Side-chain substitutions in a nanobody designed against endoribonuclease YbeY

The target was endoribonuclease YbeY from the Patescibacteria group.

Target sequence: MIRYELNQSRLKGGRRVKEADVARTLKAVSEALRLRRDTEISVAFVSEKQMRAFNKEWRGKDTVTDVLSFGRLERAEKAERGEMAEILICYEQAKRQAEEMSHSVRDEILFLLVHGILHLSGYDHERPADAKRMFPLQTRILTRLGVDPRI

Starting nanobody, numbered sequentially along the chain: QVQLVESGGGLVQAGGSLRLSCAASGSVLSILFAGWYRQAPGKQRELVAAIFLAGNTRYADSVKGRFTISRGNAKNTVYLQMNSLSVEDTAVYYCAAIVLKKPPGGGPPTKELYWGQGTQVTVSS

Predicted complex (target, then binder):
Amino acid sequence: MIRYELNQSRLKGGRRVKEADVARTLKAVSEALRLRRDTEISVAFVSEKQMRAFNKEWRGKDTVTDVLSFGRLERAEKAERGEMAEILICYEQAKRQAEEMSHSVRDEILFLLVHGILHLSGYDHERPADAKRMFPLQTRILTRLGVDPRI
Amino acid sequence: QVQLVESGGGLVQAGGSLRLSCAASGSVLSILFAGWYRQAPGKQRELVAAIFLAGNTRYADSVKGRFTISRGNAKNTVYLQMNSLSVEDTAVYYCAAIVLKKPPGGGPPTKELYWGQGTQVTVSS
Repeated sequence: MIRYELNQSRLKGGRRVKEADVARTLKAVSEALRLRRDTEISVAFVSEKQMRAFNKEWRGKDTVTDVLSFGRLERAEKAERGEMAEILICYEQAKRQAEEMSHSVRDEILFLLVHGILHLSGYDHERPADAKRMFPLQTRILTRLGVDPRI
Repeated sequence: QVQLVESGGGLVQAGGSLRLSCAASGSVLSILFAGWYRQAPGKQRELVAAIFLAGNTRYADSVKGRFTISRGNAKNTVYLQMNSLSVEDTAVYYCAAIVLKKPPGGGPPTKELYWGQGTQVTVSS
């Protein structure tokens, strides 16, 4: 399994995701993508103010978004030792999206983790061929985790 | 254009300390996240420490408690404080970073991965 750090210190206890759920999710994605075991992933929850600032700085959009992903993850046979990635999640935006889609915030957060990591691993929505490969894989992973893949 | 420049390496006795610096030069707006890697002779390059945009840090088990990665006050510098050095820490140390930069001729900022050229750290017994 890849190595990870989870920072949810800004979330009050009832809002926090179980570490076991995050670990299972990262295990499932890392196995599906065949990532190196020394891959480092940071997952952090940020405020709406922080997310808006990051989104403006990095994407040029002065709005809150649900997730930002940074880094590049390669399959083990291509990867350099110790590849790194960072996934930033805005809880408040994830909550609004979960309500809109009629599913739990927990499930939305796990979806955003899977989605964000797939983007860093060459599954990009900018090219149609990449999107066609990304969505079936995303669905398989989410189904394995017991998360509604229709998110 | 953008270059990462390491400094602060050198010869030190076992038990001693060094502070490595990594500075991004050129049209740099900020360092997104950065890592220090090292490569000893005959070995593959390995991650030593990383610092992420949200402030999270990650350390190799072999350096945990001895090394500290930090950001400088300016958005373009990252440090590695290395304490209680031993002979096993002898290596070339490389900075790697994803840098937000201003493209020449204008346009939206871009992000790219850069590597420094490395700085030698030699620990003598």

All structures and effects on binding described here were computed, and none has been checked by experiment.

The first variant changed nanobody leucine 53 to phenylalanine, threonine 57 to arginine and arginine 58 to lysine. It was a poorer predicted binder than the starting design, which remained the template. Leu53 had rested against target Phe54 and Phe70, and nanobody Arg58 had formed a salt bridge with target Glu40. The variant could not be placed reliably on the target, so the fate of these contacts was unknown.

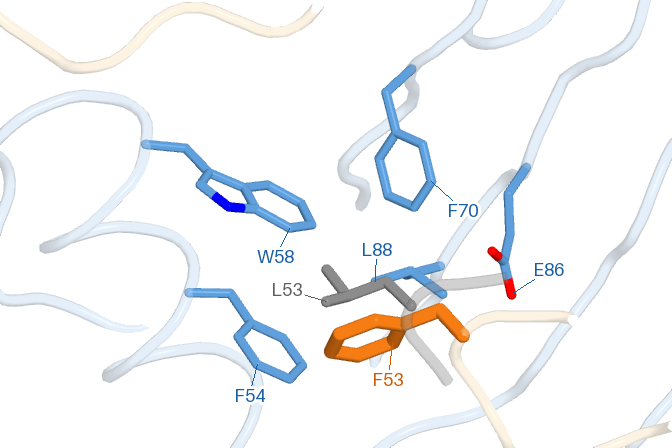
Leucine 53 to phenylalanine, with the old side chain gray, the new one orange and target residues, including Phe54 and Phe70, blue. Throughout, dashed lines are the polar contacts of just the one model drawn; the discussion ignores those that don't recur across predictions.

Changing serine 30 to phenylalanine, alanine 54 to arginine and asparagine 56 to proline lowered predicted affinity. Ser30 had hydrogen-bonded to target Glu57, and nanobody Asn56 to target Asn7 and Ser42. No dependable complex emerged, but neither phenylalanine nor proline has a side chain able to make such bonds.

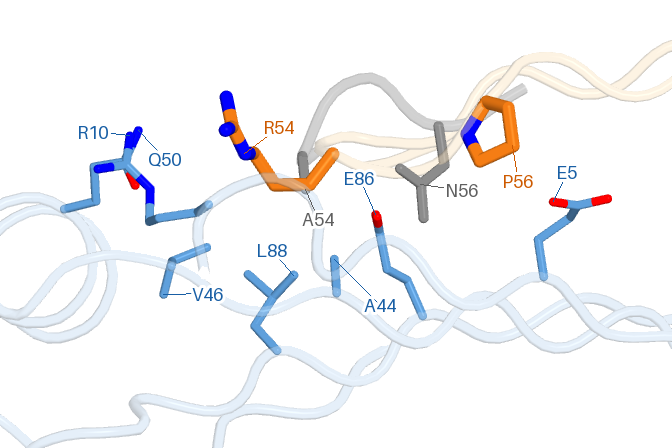
Alanine 54 to arginine and asparagine 56 to proline, with target Glu5, Ala44 and Glu86.

With leucine 32 changed to asparagine, leucine 53 to isoleucine and lysine 111 to serine, predicted affinity increased greatly, and this variant became the template. Ile53 kept its contacts with target Phe54 and Phe70 and its backbone hydrogen bond to target Glu86, against which it now also packed. Nanobody Asn32 and Ser111 both still touched target Trp58. Isoleucine, which branches closer to the backbone, may have fitted better, but its contribution was not isolated.

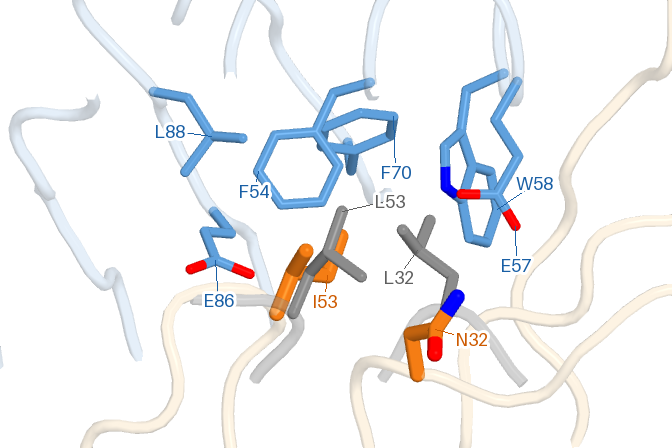
Leucine 53 to isoleucine and leucine 32 to asparagine, with target Phe54, Trp58, Phe70 and Glu86.

Changing asparagine 56 to glutamine and alanine 96 to valine left predicted affinity essentially unchanged, and the template was kept. Gln56 still touched target Asn7 but lost the hydrogen bond to target Ser42, while the larger Val96 made fuller contact with target Met84. The two effects may have cancelled.

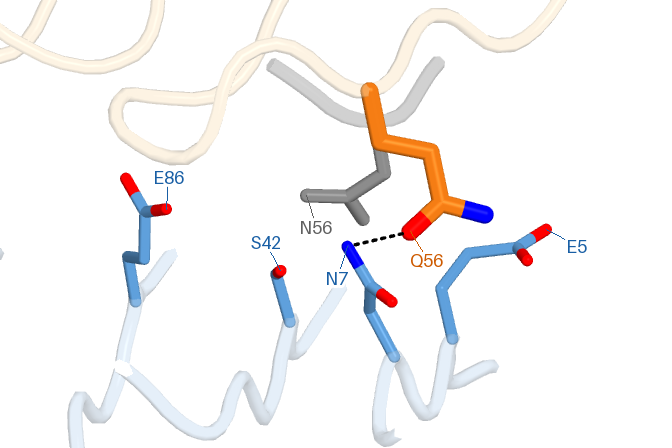
Asparagine 56 to glutamine, with target Asn7 and Ser42.

The combination of isoleucine 53 to arginine and alanine 54 to tyrosine was strongly disfavored by the calculation. Both original residues had hydrogen-bonded to target Glu86 through their backbones. Added charge and bulk plausibly disturbed this arrangement, although no reliable model was available to show it.

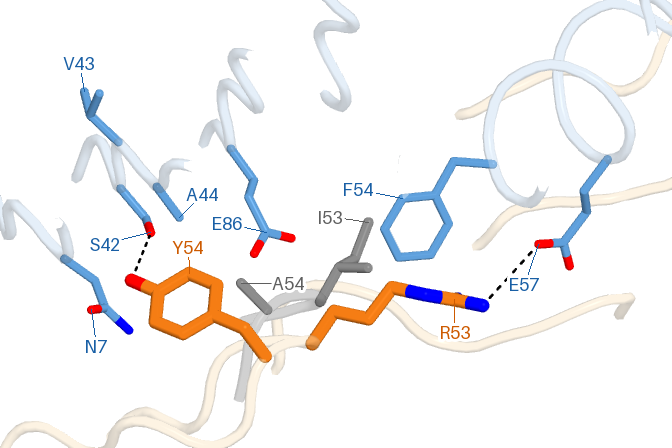
Isoleucine 53 to arginine and alanine 54 to tyrosine, with target Phe54 and Glu86.

A variant changing serine 30 to leucine, asparagine 32 to isoleucine and alanine 54 to tyrosine scored below the template. Each new side chain found a partner: Leu30 met target Trp58, Ile32 met target Phe70, and Tyr54 reached target Val46, Gln50 and Phe54. However, nanobody Ile53 lost contact with target Phe54 and Phe70, suggesting that the large tyrosine had displaced its neighbor.

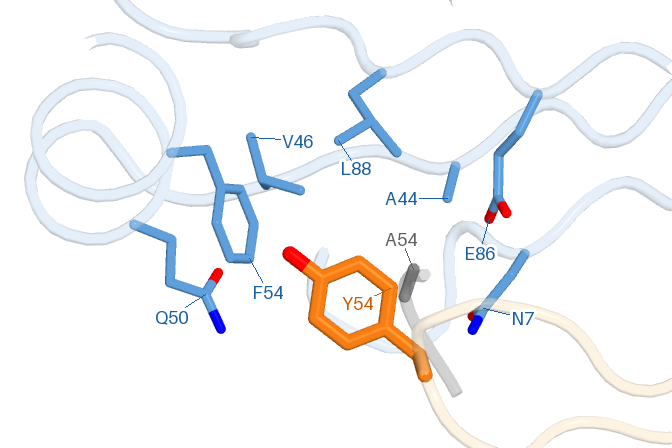
Alanine 54 to tyrosine, with target Val46, Gln50 and Phe54.

When phenylalanine 33 was changed to tyrosine and serine 111 to glutamate, predicted affinity decreased. Tyr33 stayed against target Met84 and Glu111 gained a salt bridge with target Arg59, but nanobody Ile98 no longer touched target Gly71. The new charge pair may not have repaid the cost of stripping water from the charged groups.

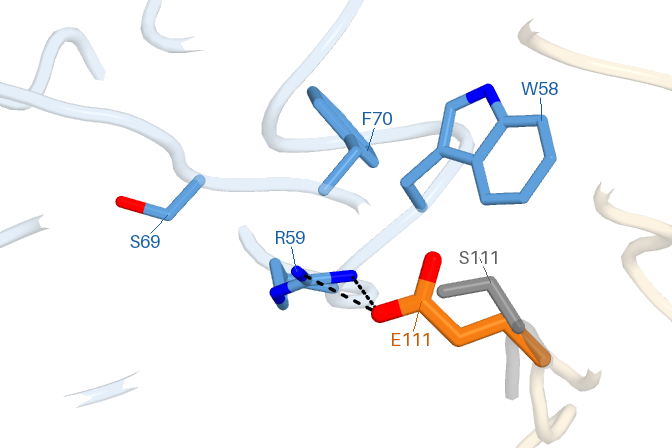
Serine 111 to glutamate, with target Trp58 and Arg59.

Phenylalanine 33 to arginine, together with arginine 58 to alanine, scored about level with the template and was not adopted. Arg33 lay against target Phe70 and Met84, hydrogen-bonded to the latter's backbone and paired with target Glu83. Ala58 gave up a salt bridge to target Glu40 and a hydrogen bond to the backbone of target Tyr4, but also removed a positive charge near target Arg3. Gains and losses apparently balanced.

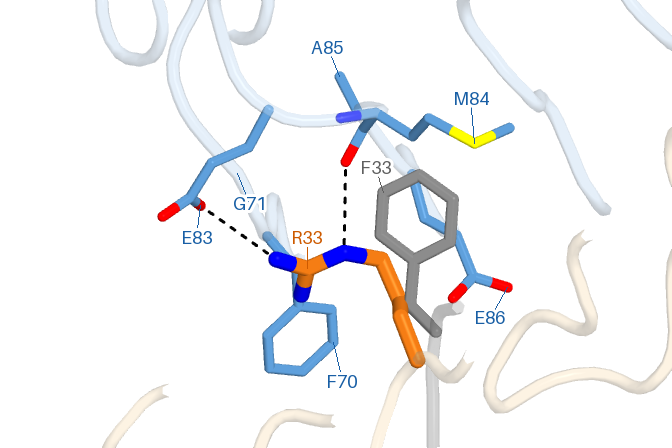
Phenylalanine 33 to arginine, with target Phe70, Glu83 and Met84.

Changing phenylalanine 33 to valine, arginine 58 to aspartate and serine 111 to leucine gave a much poorer predicted binder. Its position on the target was uncertain. Valine would offer target Met84 less surface than the ring had, and aspartate would be expected to repel target Glu40, the arginine's former partner.

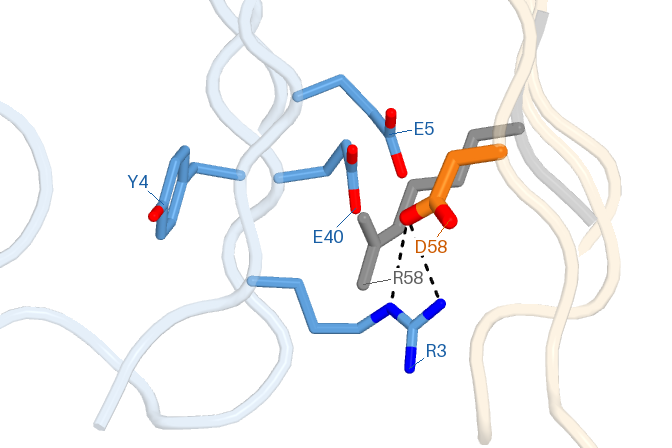
Arginine 58 to aspartate, with target Arg3, Glu5 and Glu40.

Serine 30 to threonine with phenylalanine 33 to tyrosine was favored by the calculation and became the template. Thr30 only grazed target Glu57, whereas Tyr33 kept its contact with target Met84 and added packing and a backbone hydrogen bond to target Glu86. Nanobody Phe52 also reached target Met84. Because the same tyrosine had been disfavored alongside nanobody Glu111, its presence alone did not ensure an improvement.

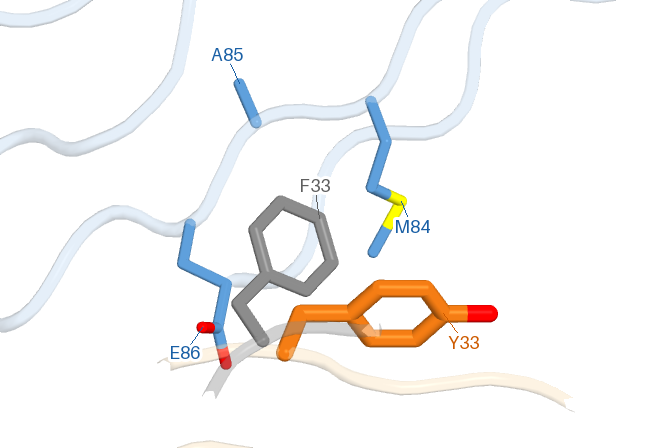
Phenylalanine 33 to tyrosine, with target Met84, Ala85 and Glu86.

With asparagine 32 changed to leucine, isoleucine 53 to leucine and serine 111 to lysine, predicted affinity was far lower. In the template, Ile53 had nestled among target Phe54, Phe70, Glu86 and Leu88, and nanobody Ser111 had hydrogen-bonded to the backbone of target Gly71. The variant yielded no trustworthy complex, but since it restored three starting residues, it supported the joint value of their earlier replacements.

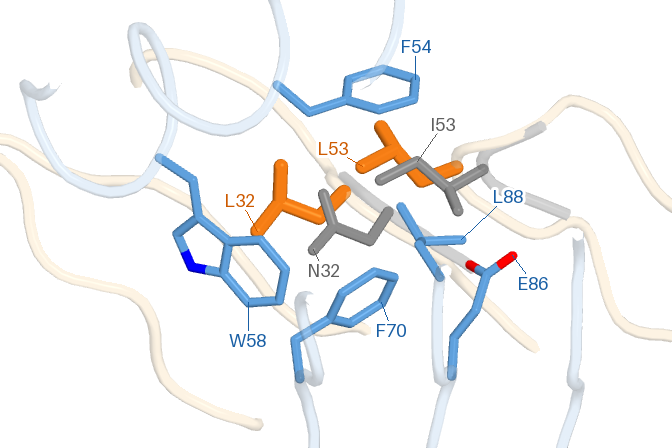
Isoleucine 53 to leucine and asparagine 32 to leucine, with target Phe54, Phe70 and Leu88.

Changing tyrosine 33 to phenylalanine, isoleucine 98 to threonine and proline 109 to serine decreased predicted affinity. Phe33 packed broadly but lacked the backbone hydrogen bond to target Glu86, and Ser109 still touched target Trp58. Ile98 had covered target Phe70, Gly71, Met84 and Ala85, whereas the smaller, polar threonine merely brushed the glycine. Either the lost bond or the lost nonpolar cover could have mattered.

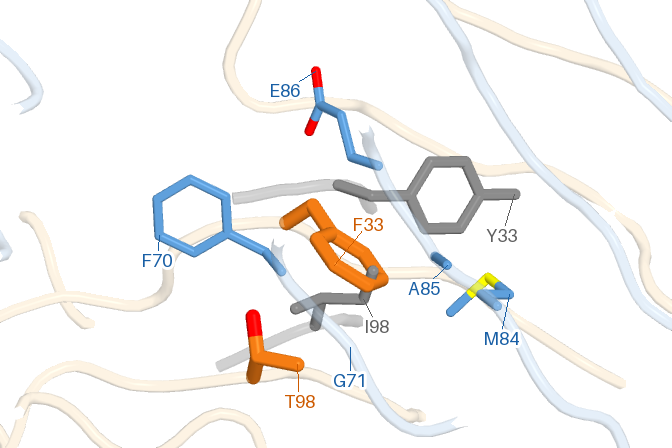
Tyrosine 33 to phenylalanine and isoleucine 98 to threonine, with target Gly71, Met84 and Glu86.

A variant changing asparagine 56 to phenylalanine, arginine 58 to lysine and serine 111 to asparagine scored far below the template. Lys58 preserved a salt bridge with target Glu5, but Phe56 lost the hydrogen bond to target Asn7, and Asn111 the one to target Gly71. Nanobody Tyr33 also parted from target Glu86. New framework contacts with target Asp38 and Glu40 suggested that the whole nanobody had shifted.

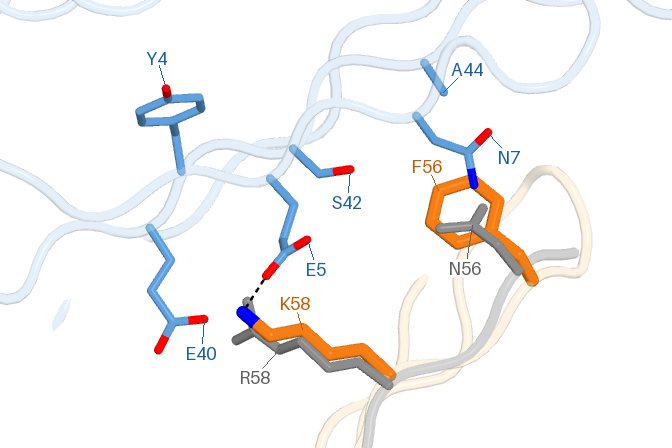
Asparagine 56 to phenylalanine and arginine 58 to lysine, with target Glu5, Asn7 and Glu40.

Changing threonine 30 to serine, proline 108 to aspartate and proline 109 to phenylalanine produced a better predicted binder, which became the template. Pro108 had made no lasting contact, but Asp108 formed a salt bridge with target Arg59. Pro109 had touched only target Trp58, while Phe109 extended to target Arg59 and Phe70. Nanobody Leu29, Ser30, Asn32 and Ile53 also closed around that tryptophan. Charge pairing and aromatic packing may both have contributed.

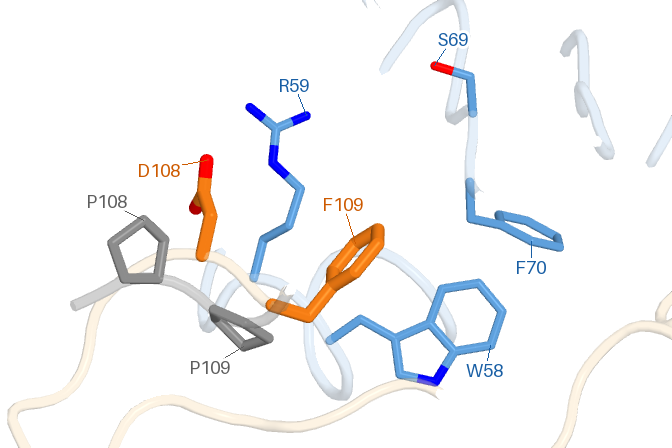
Proline 108 to aspartate and proline 109 to phenylalanine, with target Trp58, Arg59 and Phe70.

When asparagine 32 was changed to arginine, isoleucine 53 to valine and leucine 100 to phenylalanine, predicted affinity decreased sharply. All three original residues had touched target Trp58. Enlarging two and shortening the other may have spoiled the fit around its ring, although the modeled complex was too uncertain to confirm this.

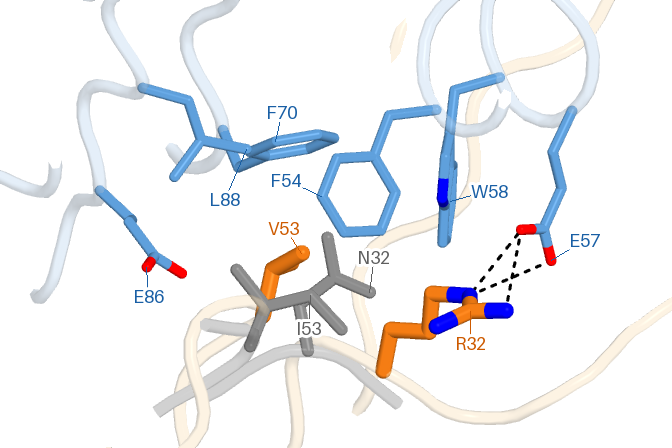
Isoleucine 53 to valine and asparagine 32 to arginine, with target Phe54, Trp58 and Glu86.

The best design overall differed from the start by carrying Asn32, Tyr33, Ile53, Asp108, Phe109 and Ser111. Its predicted affinity was far higher than that of the starting nanobody, and its interface was modeled with confidence.

Final sequence: QVQLVESGGGLVQAGGSLRLSCAASGSVLSINYAGWYRQAPGKQRELVAAIFIAGNTRYADSVKGRFTISRGNAKNTVYLQMNSLSVEDTAVYYCAAIVLKKPPGGGDFTSELYWGQGTQVTVSS

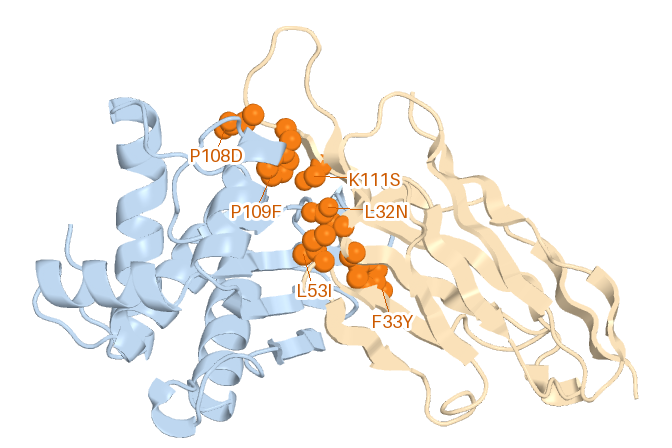
The final complex, with the target pale blue, the nanobody pale orange and side chains that differ from the start as orange spheres.

The predictions favored close, largely nonpolar packing over target Phe54, Trp58, Phe70 and Met84. The nanobody supplied it with branched aliphatic side chains at Ile53, Ile98 and Leu100 and aromatic rings at Tyr33, Phe52 and Phe109, while the backbones at positions 33 and 53 hydrogen-bonded to target Glu86. Around this core, the favored designs had small polar side chains at positions 32, 56 and 111. Complementary charges completed the best interface: nanobody Asp108 faced target Arg59, and nanobody Arg58 faced target Glu5 and Glu40, although that arginine was dispensable in one combination.

Because substitutions were always made in groups, preferences at single positions remained inferences. The combinations to avoid, according to the calculations, were those that replaced nanobody Ile53, put bulky residues at position 54, put proline or phenylalanine at 56 or an acid at 58, shrank Ile98, or enlarged Ser111.